The binder, an antibody Fv, covered a largely helical patch on a flavodoxin from Burkholderiaceae, where tryptophan and aliphatic side chains lay among charged residues and adjoining loops. All structures and binding effects described here were computed, not measured.

Target sequence: MAENLVIFYSRTGTTRQAAEMLGSRLGWRVVELRDAVSRAGWWGDLRCVLDNRLGRKVGYRYDGPPLDTCGSVVVMAPVWVEHLAAPMRSFLQDQSSYKGPLAAIAVMAARGGFRAAEEVATAMGRPPHPAMVLLQQQVTTGEAKADLDEFARILQRDPRAGDAAPRSAWLSPNEA

Starting design: VH: QVQLQQSGAELVRPGTSVKISCKASGYTFYNKGIGWVKQRPGHGLEWIGDIYLDIGEINYNEKFKGKATLTADTSSSTAYMQLSSLTSEDSAVYFCATPEGLDVYWGQGTTLTVSS VL: DIQMTQSSSSFSVSLGDRTTITCKASEDIDGDLAWFQQKPGNAPRLLISGASLLATGVPSRFSGSGSGKDYTLSITSLQTEDVATYYCQQIETTTPTFGGGTKLEIK

Computed backbone of the complex, before any changes:
Amino acid sequence: MAENLVIFYSRTGTTRQAAEMLGSRLGWRVVELRDAVSRAGWWGDLRCVLDNRLGRKVGYRYDGPPLDTCGSVVVMAPVWVEHLAAPMRSFLQDQSSYKGPLAAIAVMAARGGFRAAEEVATAMGRPPHPAMVLLQQQVTTGEAKADLDEFARILQRDPRAGDAAPRSAWLSPNEA
Amino acid sequence: QVQLQQSGAELVRPGTSVKISCKASGYTFYNKGIGWVKQRPGHGLEWIGDIYLDIGEINYNEKFKGKATLTADTSSSTAYMQLSSLTSEDSAVYFCATPEGLDVYWGQGTTLTVSS
Amino acid sequence: DIQMTQSSSSFSVSLGDRTTITCKASEDIDGDLAWFQQKPGNAPRLLISGASLLATGVPSRFSGSGSGKDYTLSITSLQTEDVATYYCQQIETTTPTFGGGTKLEIK
Repeated sequence: MAENLVIFYSRTGTTRQAAEMLGSRLGWRVVELRDAVSRAGWWGDLRCVLDNRLGRKVGYRYDGPPLDTCGSVVVMAPVWVEHLAAPMRSFLQDQSSYKGPLAAIAVMAARGGFRAAEEVATAMGRPPHPAMVLLQQQVTTGEAKADLDEFARILQRDPRAGDAAPRSAWLSPNEA
Repeated sequence: QVQLQQSGAELVRPGTSVKISCKASGYTFYNKGIGWVKQRPGHGLEWIGDIYLDIGEINYNEKFKGKATLTADTSSSTAYMQLSSLTSEDSAVYFCATPEGLDVYWGQGTTLTVSS
Repeated sequence: DIQMTQSSSSFSVSLGDRTTITCKASEDIDGDLAWFQQKPGNAPRLLISGASLLATGVPSRFSGSGSGKDYTLSITSLQTEDVATYYCQQIETTTPTFGGGTKLEIK
């Protein structure tokens, strides 16, 4: 049986918390995408802004299996300056050959989650289904659990039979 | 607009400690780090370290470990830097600063004079 | 630590002239360079980050360029408010380091 993955990038731990909750609910392997160069601290914050503002391809470390050997993949990352965090964008740009089921979750402070989801689609050449946006506060307070459970339920309804798009209220393409 | 107000100038003796404060106000966002910079008269700038007010994460320049201790009081949005075992080399102007996007907001500076 | 060198400690320049300030890193910093302006008695002000991106409110007469180890700050049409000390800083590593500064003075 092909392995299913939750792949996440997290700088401050909020996205990690959400990814671990989702992975536990699904029974899927959770793999962390790591920075090649630490982004810790004040100047790391500035570099995050610069990488996103300038659209730079950045280094990352991925210790998971080759995606072309996987069944289904969920990608999860924070939103930086209204865009998908540069490490996840860079990783996805290198994974354009993956054609399996793809879903996405963006974790934002306030705004930019819809654009981040569109950037997953741009990097992969196709939209993720389902796609969801969470607020950082929802994750840290535990309020995101209901949304993550519903997201998992949609994924477990046989996405390969998915001739019907999910009717999620979060970031369903049919909400646009 | 973020504003940073630092505590006033200090005149202290060698071997003592001092605690400098940096109060942040006018936040439009949650949780920003407060960084600290040292500037000696006629010298350049040195980064000391930073602290994140809400989670208390602290990062130090290795050069200043053991010299500087960063703390914060999140309820008052105030960061603190304690300098210990003071010598004349610690005489400097100390700035706190915080980033917001591609901007950096600075405190007015705190002059520390270590004199026997 | 990456050392940042500003070879000139001061320049005397005329109003209206174009001036460049140089900064050299001991290692390749991949454009992770910032420029700060500091006037006497004031805190530093961020002018440029990412080698070339102007901070909010910085006049367009300021520009930055460079790659690898070699970076420049350019000021066209120098004005009286541009009299200051200018510092470069690398942010490529977790221990950011500053150059020694370059002071601009009016002739």

Numbering runs sequentially along each chain rather than by an antibody scheme. HC and LC mark the binder's heavy and light chains, and residues without a chain label belong to the target.

In the first step, HC A97L + LC G31W was predicted to bind more loosely than the starting design. HC A97 in CDR-H3 had hydrogen-bonded to W42 through its backbone, and LC G31 in CDR-L1 had grazed R56. The variant could not be placed reliably, and either larger side chain may have crowded the interface.

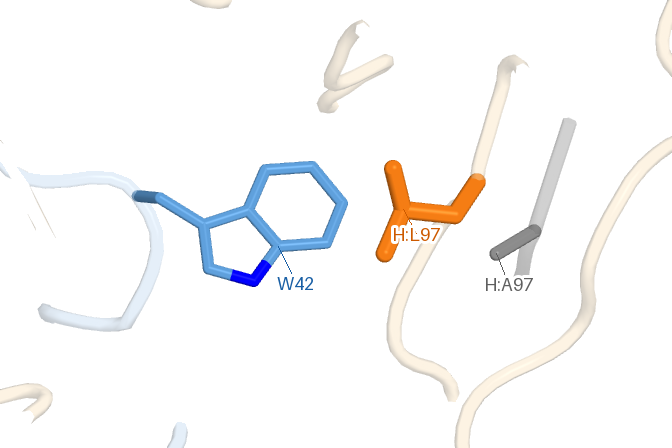
HC A97L beside W42, with the old side chain in gray, the new one in orange and the target in blue. In every panel, a dashed line is a polar contact in that particular model; the text goes by what most predictions agree on, which may be fewer bonds.

Against the starting design, HC L102T + LC E92I was predicted to bind more tightly, and it became the working design. HC L102 in CDR-H3 had packed against V49, L50 and R53, and the smaller threonine kept V49 and L50. LC E92 in CDR-L3 had only brushed V37 and R47, whereas isoleucine made a backbone hydrogen bond to R47. LC G31 gained one to R56. The light-chain loops may have settled closer, although neither replacement was tested alone.

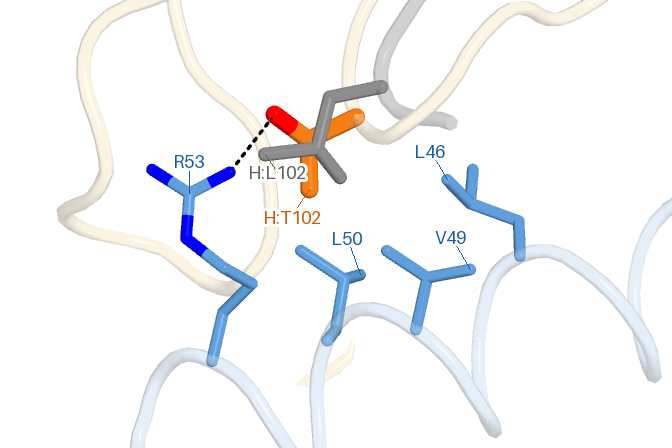
HC L102T with L46, V49, L50 and R53.

For HC A97V, the computed outcome relative to the working design was a loss. Alanine had lightly touched W42, and valine left no dependable pose. Like the earlier leucine variant, this suggested little room for branching beside the tryptophan.

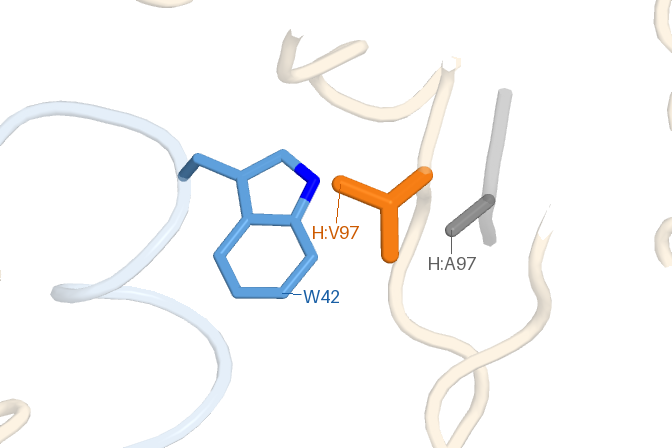
HC A97V beside W42.

Following HC D50L + HC E57T + LC G31H, predicted binding was greatly reduced. In CDR-H2, HC D50 had packed against W42 and hydrogen-bonded to its backbone, while HC E57 had skimmed G41. LC G31 had bonded to R56. Leucine cannot reproduce the aspartate's hydrogen bond, a plausible cost, but the uncertain pose left the cause unresolved.

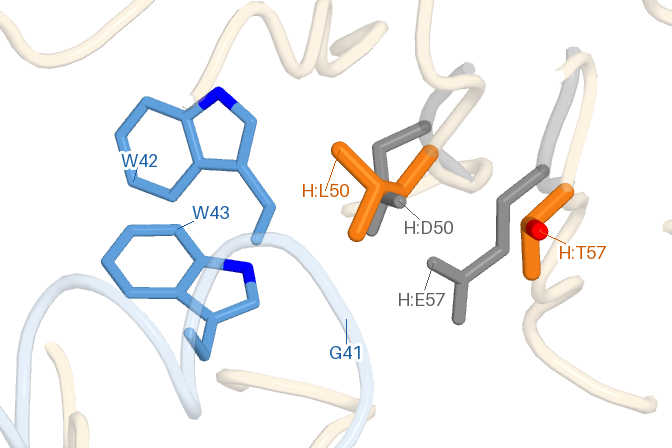
HC D50L and HC E57T near G41, W42 and W43, with the variant laid onto the earlier design's pose.

With HC A97G + LC L53R, the modelled complex showed impaired binding. Glycine, like alanine, hardly touched W42. LC L53 in CDR-L2 had rested on R53 and L54, and arginine kept L54 but brought a positive charge close to R53. That repulsion may have outweighed a new salt bridge between LC D32 and R47.

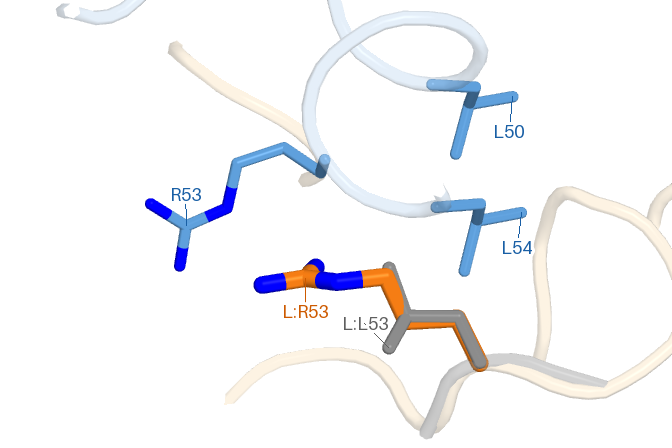
LC L53R with L50, R53 and L54.

The predicted interaction of HC Y52Q + HC V104F + LC I91N lost strength against the working design. HC Y52 in CDR-H2 had packed on G41, W42 and D45, hydrogen-bonding to the backbone of the first two and to D45. HC V104 in CDR-H3 had contacted W42, and LC I91 in CDR-L3 had contacted W43 and made a backbone bond to R47. With both tryptophans' surroundings altered and no reliable pose, no single cause could be assigned.

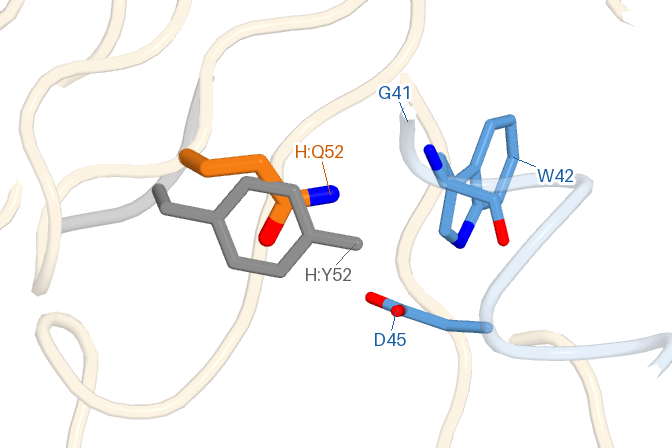
HC Y52Q with G41, W42 and D45.

Carrying LC Q89F, the binder was expected to hold the target more loosely. Phenylalanine packed against W43 from CDR-L3, as glutamine had, and LC D32 gained a salt bridge to R47. However, HC T102 lost V49, LC L53 lost R53, and LC I91 lost its bond to R47. The ring probably shifted the helix out of its best fit.

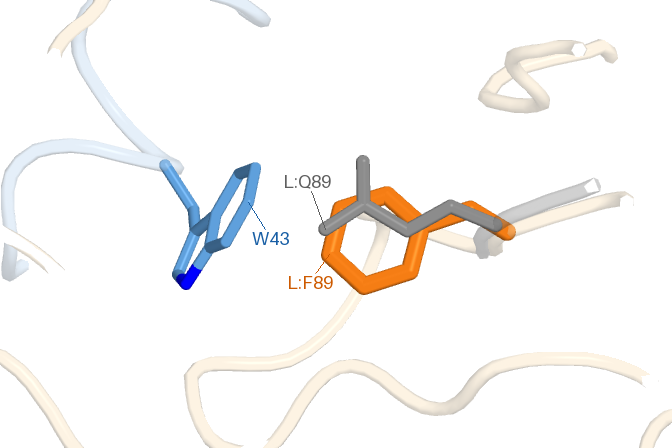
LC Q89F beside W43.

Compared with the working design, LC D32N + LC I91P was predicted to bind far more weakly and gave no trustworthy pose. LC D32 in CDR-L1 had packed on R47 and formed a salt bridge with R56, although it lay near the like-charged D51. Asparagine removed that charge, while proline may have distorted the CDR-L3 backbone that bonded to R47 and weakened packing on W43.

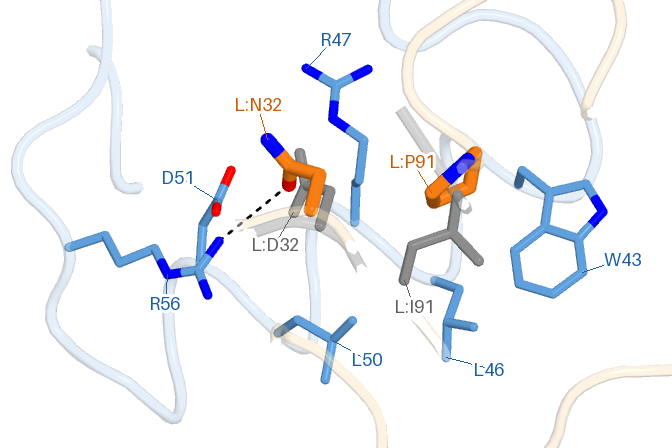
LC I91P and LC D32N with W43, L46, R47, L50, D51 and R56.

The computed outcome for HC I55S was a gain, and the replacement was kept. Neither residue at this CDR-H2 position touched the target consistently, and nearby HC Y52 lost its packing on W42. The contacts did not explain the improvement.

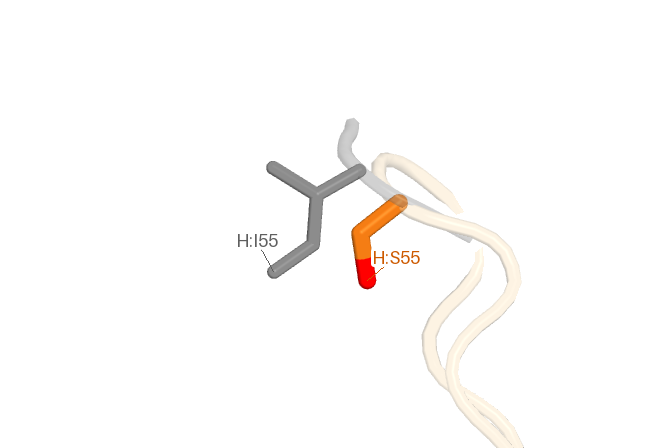
HC I55S, with no target residue close enough to be drawn.

After HC P99L, predicted binding was enhanced, and the variant became the working design. Proline in CDR-H3 had packed only on W42. Leucine reached L46 as well, and HC T102 also gained L46. The longer nonpolar side chain probably covered more of the helix's hydrophobic face.

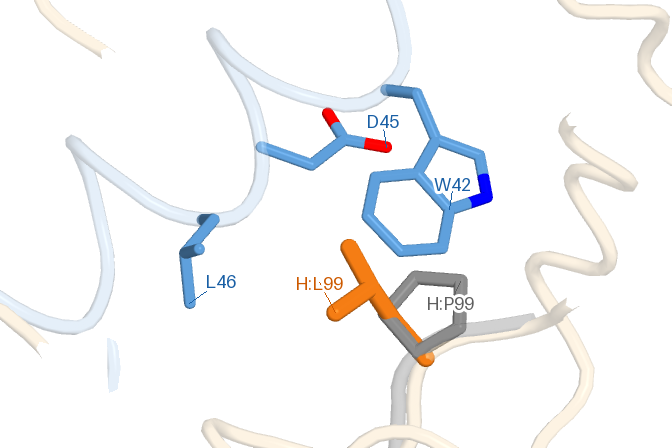
HC P99L with W42, D45 and L46.

With HC Y52R + LC G31K + LC S49F, the modelled complex showed severely impaired binding. Arginine formed a salt bridge with D45 but gave up the tyrosine's packing and its bonds to the G41 and W42 backbone. Lysine lost the glycine's bond to R56. Phenylalanine at framework position LC 49 packed on L50, as serine had. HC L99 gained D45, but HC T102 lost L46 and L50. The new charge pair apparently could not offset these losses.

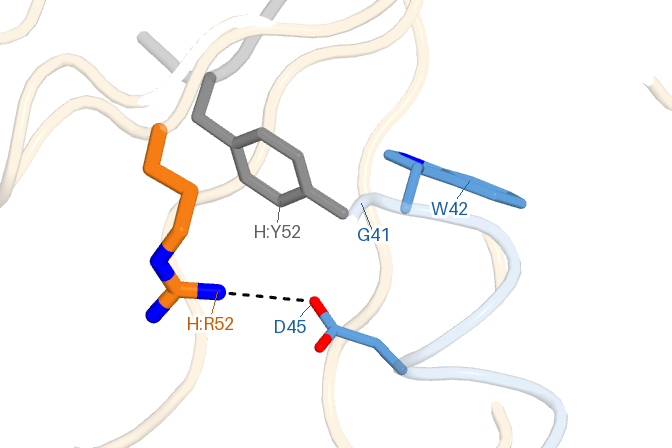
HC Y52R with G41, W42 and D45.

The HC G35R variant lost much of the working design's predicted strength. Glycine in CDR-H1 had scarcely touched W42, whereas arginine packed on W42 and W43. HC T102 gained a hydrogen bond to R53, but framework residue HC W47 lost contact with W42. A long, charged side chain probably intruded on the space the tryptophans needed.

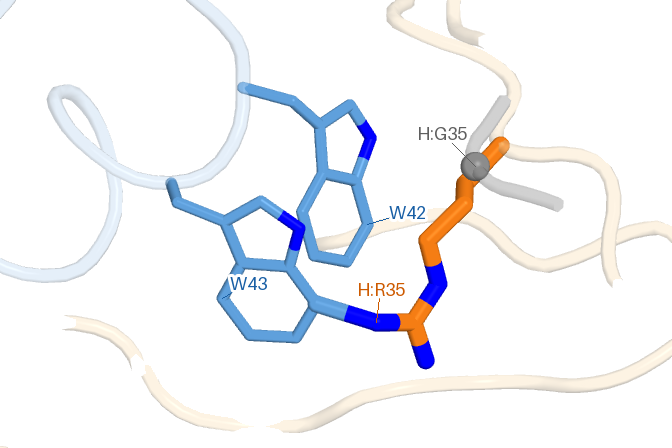
HC G35R with W42 and W43.

Once HC V104I + LC D32N + LC P96G was introduced, the binder was predicted to bind more tightly, and all three replacements were retained. Isoleucine kept the valine's packing on W42, while glycine in CDR-L3 largely gave up the proline's contact with W43. Asparagine stayed against R47, exchanged the R56 salt bridge for a hydrogen bond and removed the like charge near D51. HC T102 gained a hydrogen bond to R53. Credit could not be divided, but the tolerance of LC D32N here pointed to LC I91P as the likelier cause of that earlier loss.

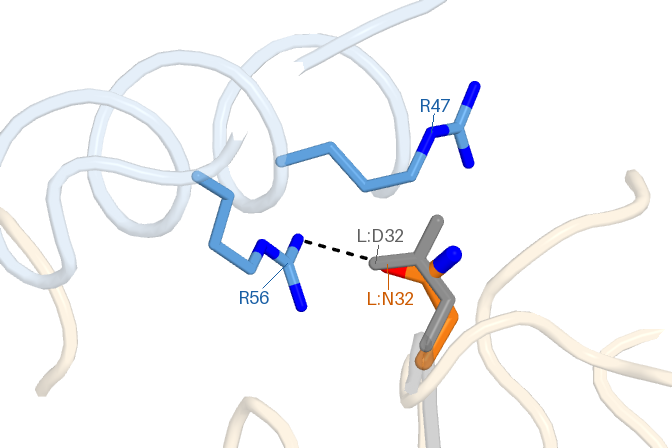
LC D32N with R47 and R56.

Set against the working design, HC I58T + HC E100R + LC D30Y was predicted to bind about equally and was not kept. Neither heavy-chain position made steady contact before or after, and tyrosine in CDR-L1 only grazed R56, as aspartate had. These positions seemed too peripheral to matter much.

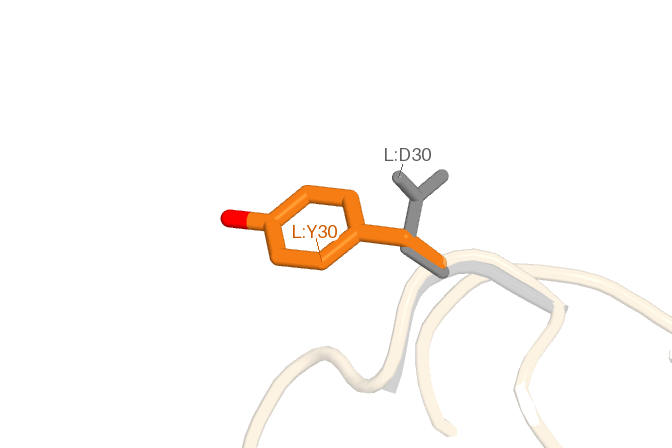
LC D30Y, with no target residue close enough to be drawn.

For HC E57D, the computed outcome was essentially no change, and the working design stood. The shorter acid lost a marginal contact with G41, while HC N59 began to pack there, perhaps compensating.

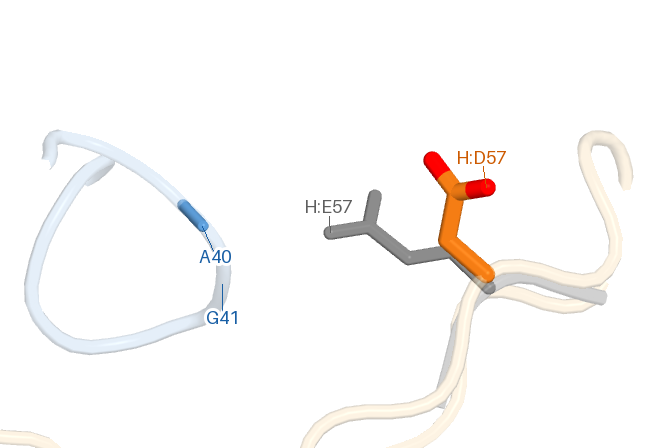
HC E57D near A40 and G41.

Following HC Y52H + LC L53W + LC G96E, predicted binding was reduced. Histidine kept none of the tyrosine's contacts with G41, W42 and D45. Tryptophan added R53 to the leucine's contacts with L50 and L54, and glutamate packed on W43, which glycine had barely reached. HC A97 traded packing on W42 for a backbone bond, and LC I91 gained packing on R47. Losing the tyrosine's network, or placing an acid against W43, may have outweighed these additions.

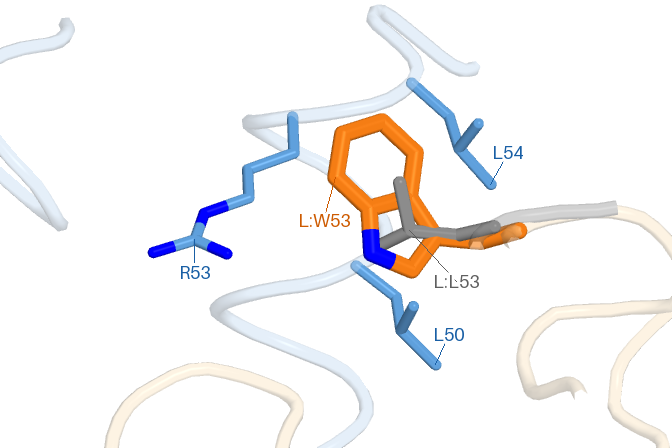
LC L53W with L50, R53 and L54.

The best design overall carried HC I55S + HC P99L + HC L102T + HC V104I + LC D32N + LC E92I + LC P96G. Its interface was modelled with confidence, and it was predicted to bind far better than the starting design.

Final design: VH: QVQLQQSGAELVRPGTSVKISCKASGYTFYNKGIGWVKQRPGHGLEWIGDIYLDSGEINYNEKFKGKATLTADTSSSTAYMQLSSLTSEDSAVYFCATLEGTDIYWGQGTTLTVSS VL: DIQMTQSSSSFSVSLGDRTTITCKASEDIDGNLAWFQQKPGNAPRLLISGASLLATGVPSRFSGSGSGKDYTLSITSLQTEDVATYYCQQIITTTGTFGGGTKLEIK

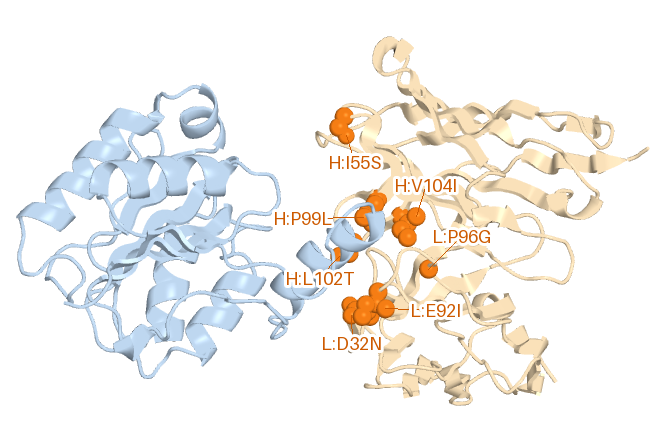
The whole final complex, with the target in pale blue, the binder in pale orange and side chains that differ from the start as orange spheres.

The predictions favored a binder that enclosed W42 and W43 without crowding them, with glycine at HC 35, alanine at HC 97, glutamine at LC 89, and aliphatic packing from HC L99, HC I104 and LC I91. HC D50 and HC Y52 anchored the target backbone around G41 and W42, and every variant replacing either fared worse, although always alongside other changes. Further along the helix, the best design used HC T102 for packing and a hydrogen bond to R53, and LC L53 against L50 and L54. R47 and R56 were held by backbone bonds from LC G31, LC I91 and LC I92 and by neutral LC N32. The predictions argued against bulk at HC 35, HC 97 or LC 89 and, less directly, against larger residues at LC 31, proline at LC 91 and positive charge facing R53.